Reshaping a nanobody against a Streptomyces acyl carrier protein

The target is an acyl carrier protein from Streptomyces: MSSSSAQVSALLVNRFGVEADEIQAGTRMSDLDLDSLALVEFTLVAEQEFGVKLSDEEVSPENTVEEIAGLIDAKIAGDKALR

The starting binder is a 126-residue nanobody: QVQLVESGGGLVQAGGSLRLSCAASGNLSRVRLWGWYRQTPGSQRELVATIILLPWLPAGNTNYVDSVKGRFTISGDNAKNTVYLQMSSLKPEDTAVYYCNLGDYPPGAAEPYDYWGQGTQVTVSS

Predicted starting complex, target first:
Amino acid sequence: MSSSSAQVSALLVNRFGVEADEIQAGTRMSDLDLDSLALVEFTLVAEQEFGVKLSDEEVSPENTVEEIAGLIDAKIAGDKALR
Amino acid sequence: QVQLVESGGGLVQAGGSLRLSCAASGNLSRVRLWGWYRQTPGSQRELVATIILLPWLPAGNTNYVDSVKGRFTISGDNAKNTVYLQMSSLKPEDTAVYYCNLGDYPPGAAEPYDYWGQGTQVTVSS
């Protein structure tokens, strides 16, 4: 489980109406019925929650929840390296 | 295991250019944070540039330290597991050993895997 994985899952459950048991290893964003508009909203909310820049081009319905958590971890690490 | 191999270093006159390459061997995850760092004797290794490469976003997400903005360009080629650092308008203060770094982010891993190259010397003479 990546550093951000639990927080991303919680965000999906609390803000996007996802049931916790829908999120398993390999679950894609499209498996959670999140369309393109919902993914744009997700990136905006995630930017605020994690303090990183996250564009809607970096997240697609084909990405798994764990991949997105890994991307967020990579952005946090990159921002930390710049300081 | 992943190994990183840097190349492209050397001696160059001030104002000149060099292109560094870093090729990774082995299987990598789809989310990758690459970095170029540099170090002079007696100092800590310092960041130069980063790029996040994703297979679905070919341009990558790049960041640079202020001292190299406008002079250095980081880029990558996902198909070749390779990143580059194009260095232009080189100055004597750019003289250092340059290291390639890779943070590999497998889905579900508690921590990324962190890899470093052996370094390549860049020397800029006045």

The site centers on a target helix spanning E66 to L82, where small and nonpolar residues lie among charged ones. Target loop residues around E58 and at the N-terminus complete it. Numbering runs sequentially along each chain, without an antibody scheme. All structures and binding effects here are computed predictions, not laboratory measurements.

The nanobody engages through its three binding loops, CDR1 to CDR3, and part of its framework. Each variant makes swaps in the incumbent, the best design so far.

Relative to the starting design, a variant with L to I at position 33 and A to V at position 110 is predicted to bind far worse. Binder L33, in CDR1, rests on target A74, A77 and G78, while binder A110, in CDR3, shares a backbone hydrogen bond with target M1. Both replacements branch near the backbone and may crowd these contacts, but no reliable structure emerges to check.

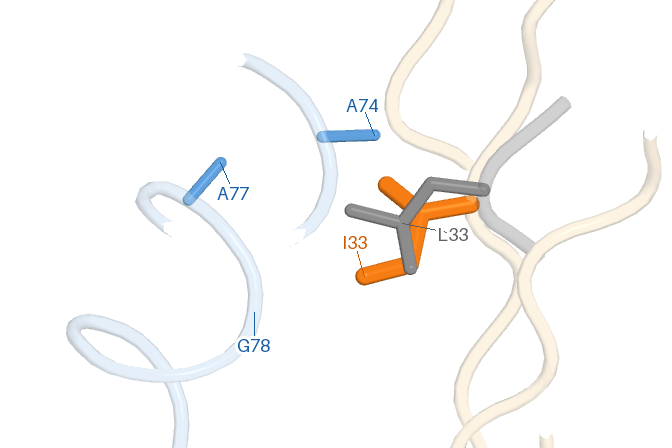
L to I at position 33, with the old side chain gray, the new one orange, and target A74, A77 and G78 blue. Each close-up shows one of several predicted models, with close polar atoms joined by dashes; only those that persist from model to model count as bonds in the text.

With I to F at position 52 and Y to G at position 105, predicted affinity falls sharply. Binder I52, in CDR2, covers target A74 and K75, and binder Y105, in CDR3, lies across target G70, D73 and A74. The variant cannot be placed confidently. Phenylalanine may overfill one spot while glycine empties the other.

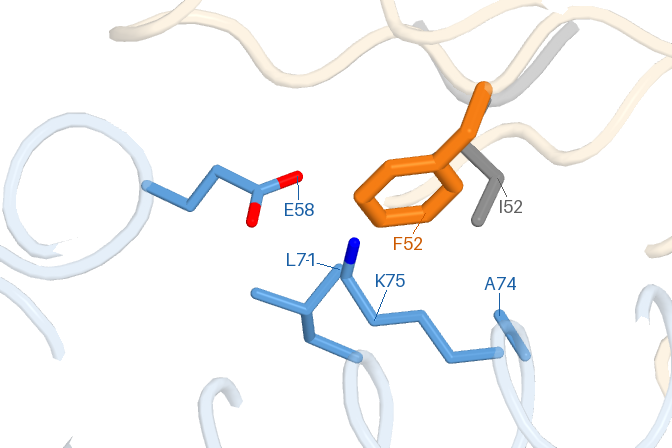
I to F at position 52, overlaid on the incumbent's pose near target L71, A74 and K75.

Another variant combines Y to F at position 105 with G to S at position 108, and is predicted to be much the weaker binder. The ring keeps target D73 and A74, trading G70 for A77. Binder residue 108 loses its backbone hydrogen bond to target M1. That loss may be the costlier change, though the swaps are not tested separately.

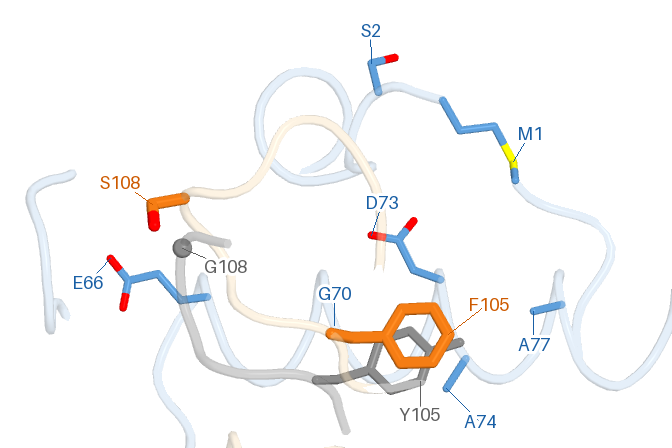
Y to F at position 105 and G to S at position 108, with target M1, D73 and A74.

After V to I at position 31 and L to S at position 57, the complex is expected to form more readily, making this the incumbent. In CDR1, valine touches only target L71, whereas the larger isoleucine also reaches E67 and G70, plausibly filling space against the helix. Binder Y105 gives up target G70. In CDR2, serine keeps leucine's contact with target E58, and its polarity may suit that acid better.

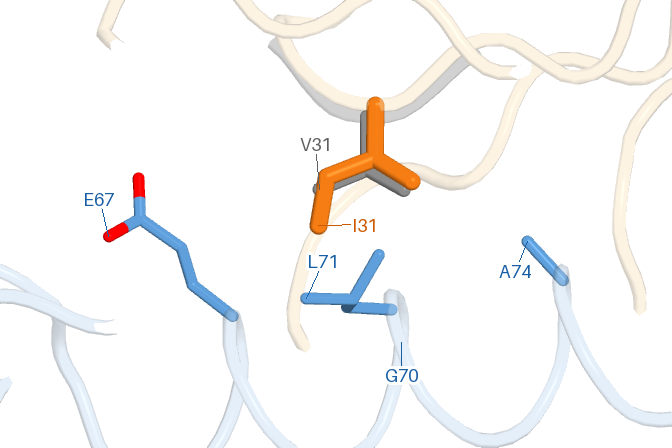
V to I at position 31, with target E67, G70 and L71.

If L to N at position 54 and A to N at position 59 are introduced, the target is predicted to find a looser partner. Binder L54, in CDR2, sits against target E58 and L71, but asparagine only grazes L71. Position 59 has no stable contact either way, so lost hydrophobic packing at 54 is the likelier cause.

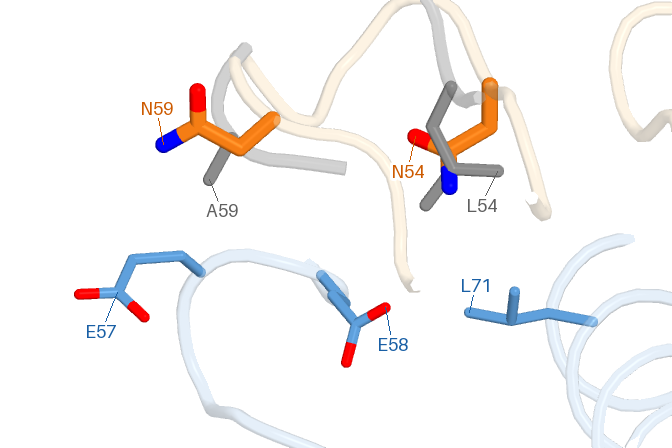
L to N at position 54 and A to N at position 59, with target E57, E58 and L71.

The predicted effect of I to R at position 31, W to Q at position 56 and Y to I at position 105 is strongly negative. Binder W56, in CDR2, hydrogen-bonds to the backbone of target E58 and leans on target N63, while binder I31 and Y105 cover the helix. Removing two rings and adding a long, charged side chain could disrupt both patches, but the variant has no dependable pose.

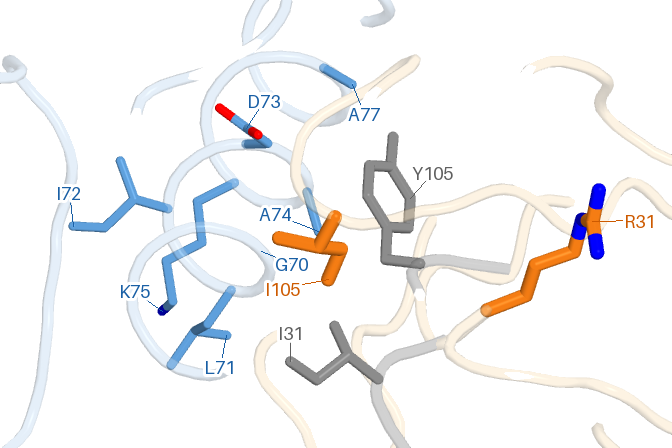
I to R at position 31 and Y to I at position 105, overlaid on the incumbent's pose near target G70, L71 and A74.

Relative to the incumbent, a variant with I to D at position 52 and A to Q at position 110 is predicted to bind far worse. Its placement is uncertain. Despite target K75 nearby, aspartate may pay heavily for shedding water beside the nonpolar target A74. Binder A110 only brushes target S2 and S3 in the incumbent, leaving glutamine's role unclear.

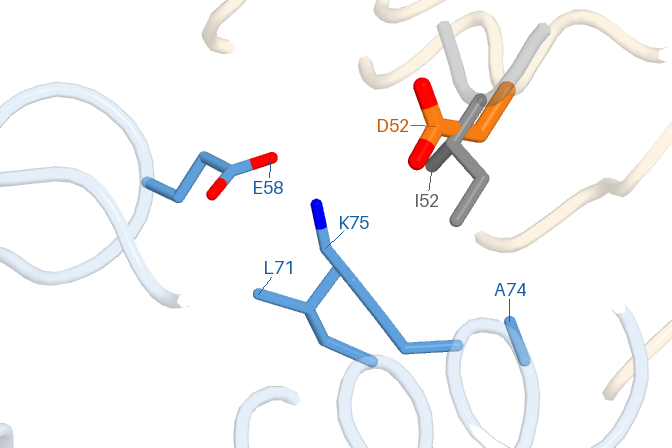
I to D at position 52, with target E58, L71, A74 and K75.

With P to S at position 55 and G to L at position 103, computed affinity goes up, and both swaps carry forward. Direct contacts explain little: residue 55 has no steady hold on the target before or after, and the new CDR3 leucine just skims target A77. Elsewhere, binder W56 gains target E67 and binder S57 hydrogen-bonds to the backbone of target E57, while binder P107 loosens from target E66 and E67. Removing proline may let CDR2 settle differently.

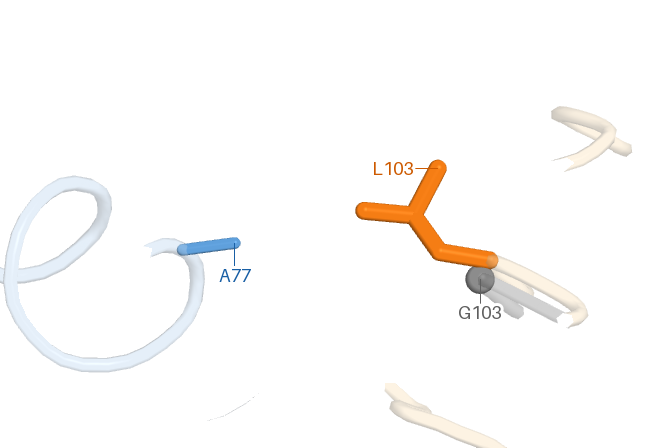
G to L at position 103, with target A77.

A variant built from this incumbent has I to V at position 52 and Y to L at position 105, and is modelled as much the weaker binder. Both side chains shrink and keep only target A74, with position 52 losing target K75 and position 105 losing target D73. Being hydrophobic seems insufficient here without the reach to span neighboring helix residues.

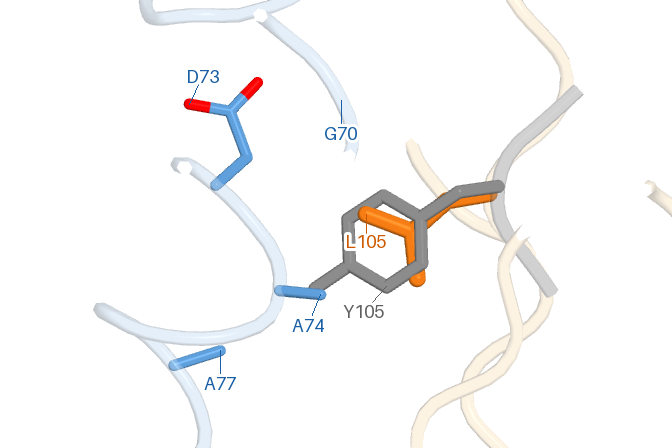
Y to L at position 105, with target D73 and A74.

After R to K at position 30, Y to F at position 105 and P to L at position 107, the complex is predicted to form more readily, and this becomes the incumbent. Lysine preserves CDR1's salt bridge with target E67. Phenylalanine keeps target D73 and A74, suggesting that tyrosine's hydroxyl is dispensable. Where proline scarcely reaches target E66, leucine rests against E67. That added contact is a plausible source of the gain, though no swap is isolated.

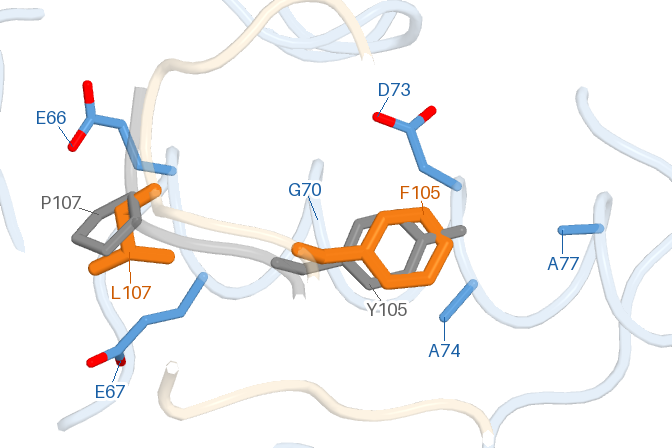
Y to F at position 105 and P to L at position 107, with target E66, E67, D73 and A74.

If the binder takes W to H at position 56, L to Y at position 107 and A to N at position 109, the target is expected to find a far looser partner. Histidine hydrogen-bonds to target E67 but drops tryptophan's hold on target E58 and N63. Tyrosine shifts to target A25 and E66, and asparagine loses alanine's backbone bond to target S2. Binder I31 and L54 also leave target L71, suggesting a wider disturbance that new polar contacts cannot offset.

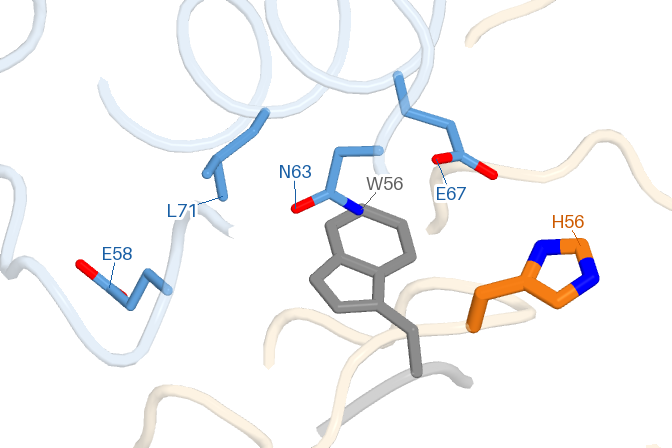
W to H at position 56, with target E58, N63 and E67.

The computed effect of I to V at position 31, S to K at position 57 and F to W at position 105 is negative. Lysine keeps the backbone bond to target E57 and adds contact with E58, and tryptophan adds target A77. However, valine loses target E67 and L71, and binder L107 also leaves target E67. These mixed changes identify no single cause.

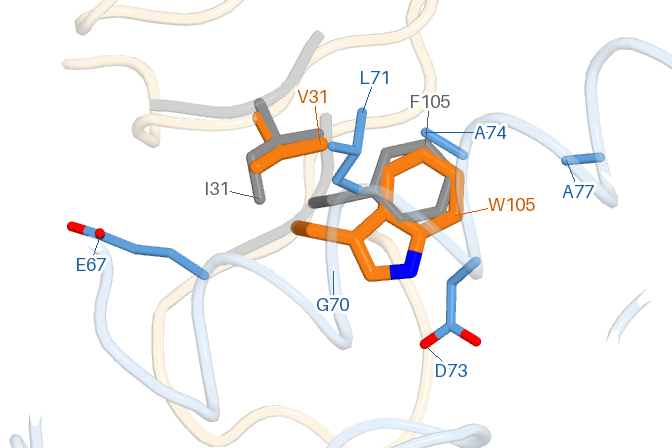
I to V at position 31 and F to W at position 105, with target G70, L71, A74 and A77.

Relative to the incumbent, a variant with L to F at position 33 and F to Q at position 105 is predicted to bind worse. Residue 33 keeps target G78 but loses A77, and glutamine trades target D73 for G70. Binder I52 and framework L47 lose target A74 and A81, respectively. A bulkier residue at 33 and a flexible, polar one at 105 may sit less snugly along the helix.

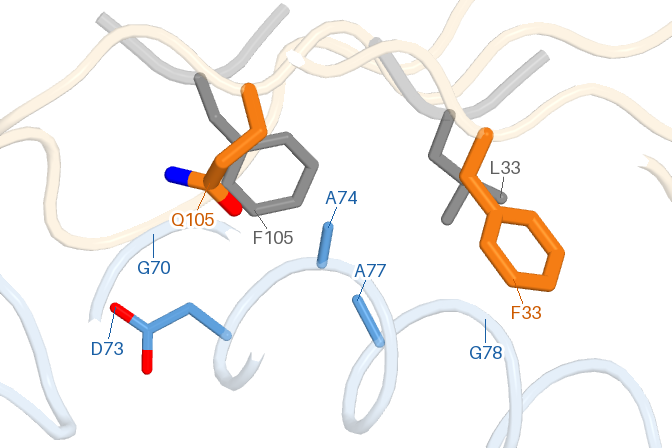
L to F at position 33 and F to Q at position 105, with target D73, A74, A77 and G78.

With W to S at position 56 and G to F at position 108, predicted affinity drops steeply. Phenylalanine retains the backbone bond to target M1 and adds contact with target A25. Serine keeps none of tryptophan's contacts, and binder L54, S57 and A59 lose their hold on the target's E57 and E58 loop. The tryptophan may therefore brace much of CDR2.

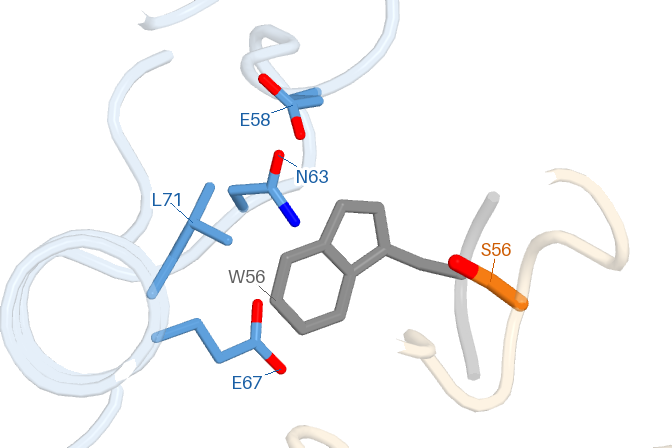
W to S at position 56, with target E58, N63 and E67.

A variant with K to S at position 30 and I to V at position 31 is predicted to be about as strong a binder as the incumbent, which stays. The salt bridge to target E67 disappears, and valine touches only target G70. The bridge may be worth little because water competes for both charges, and isoleucine's extra reach looks optional here.

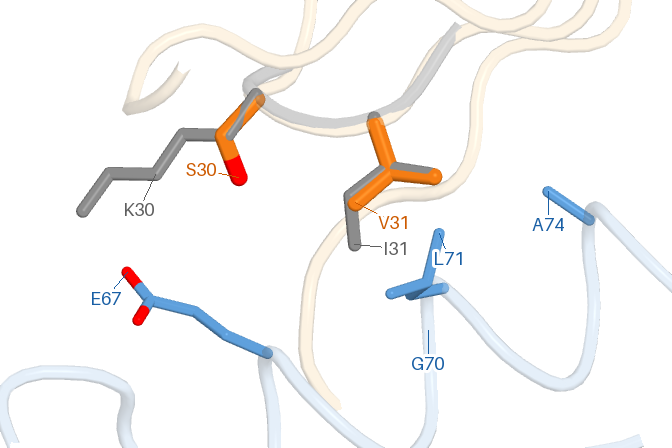
K to S at position 30 and I to V at position 31, with target E67, G70 and L71.

After I to Y at position 31 and G to T at position 108, the complex is expected to form far less readily. Tyrosine may be too large for isoleucine's place against target E67, G70 and L71, and threonine may strain the backbone that meets target M1. Without a trustworthy pose, both ideas remain conjecture.

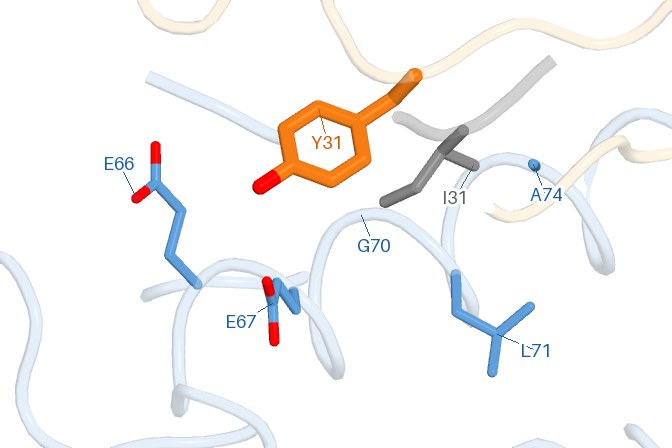
I to Y at position 31, with target E67, G70 and L71.

The best design overall is the incumbent from the tenth variant: QVQLVESGGGLVQAGGSLRLSCAASGNLSKIRLWGWYRQTPGSQRELVATIILLSWSPAGNTNYVDSVKGRFTISGDNAKNTVYLQMSSLKPEDTAVYYCNLLDFPLGAAEPYDYWGQGTQVTVSS

It carries the new residues K30, I31, S55, S57, L103, F105 and L107. It is predicted to bind far better than the start, and its interface is modelled with confidence.

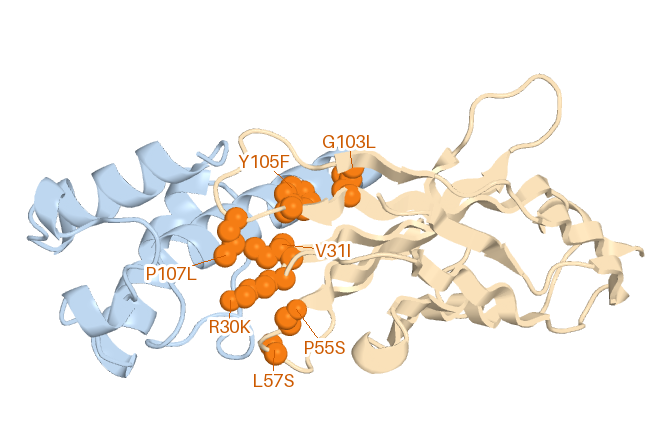
The final complex, with the target pale blue, the binder pale orange and the changed side chains as orange spheres.

Against this target, the predictions favor well-sized nonpolar side chains along the helix: isoleucine or valine at binder position 31, leucine at 33 and 54, isoleucine at 52, and phenylalanine or tyrosine at 105. They favor tryptophan at 56, linking the target's E58 loop to the helix, and small residues at 108 to 110, whose backbone pairs with the target's N-terminus. Serines at 55 and 57 and leucines at 103 and 107 accompany gains, while the positive charge at 30 appears dispensable. Although the swaps always come in groups, the predictions argue against bulky residues at 31 and 33, polar ones at 52 and 54, a smaller one at 56, and losing the ring at 105.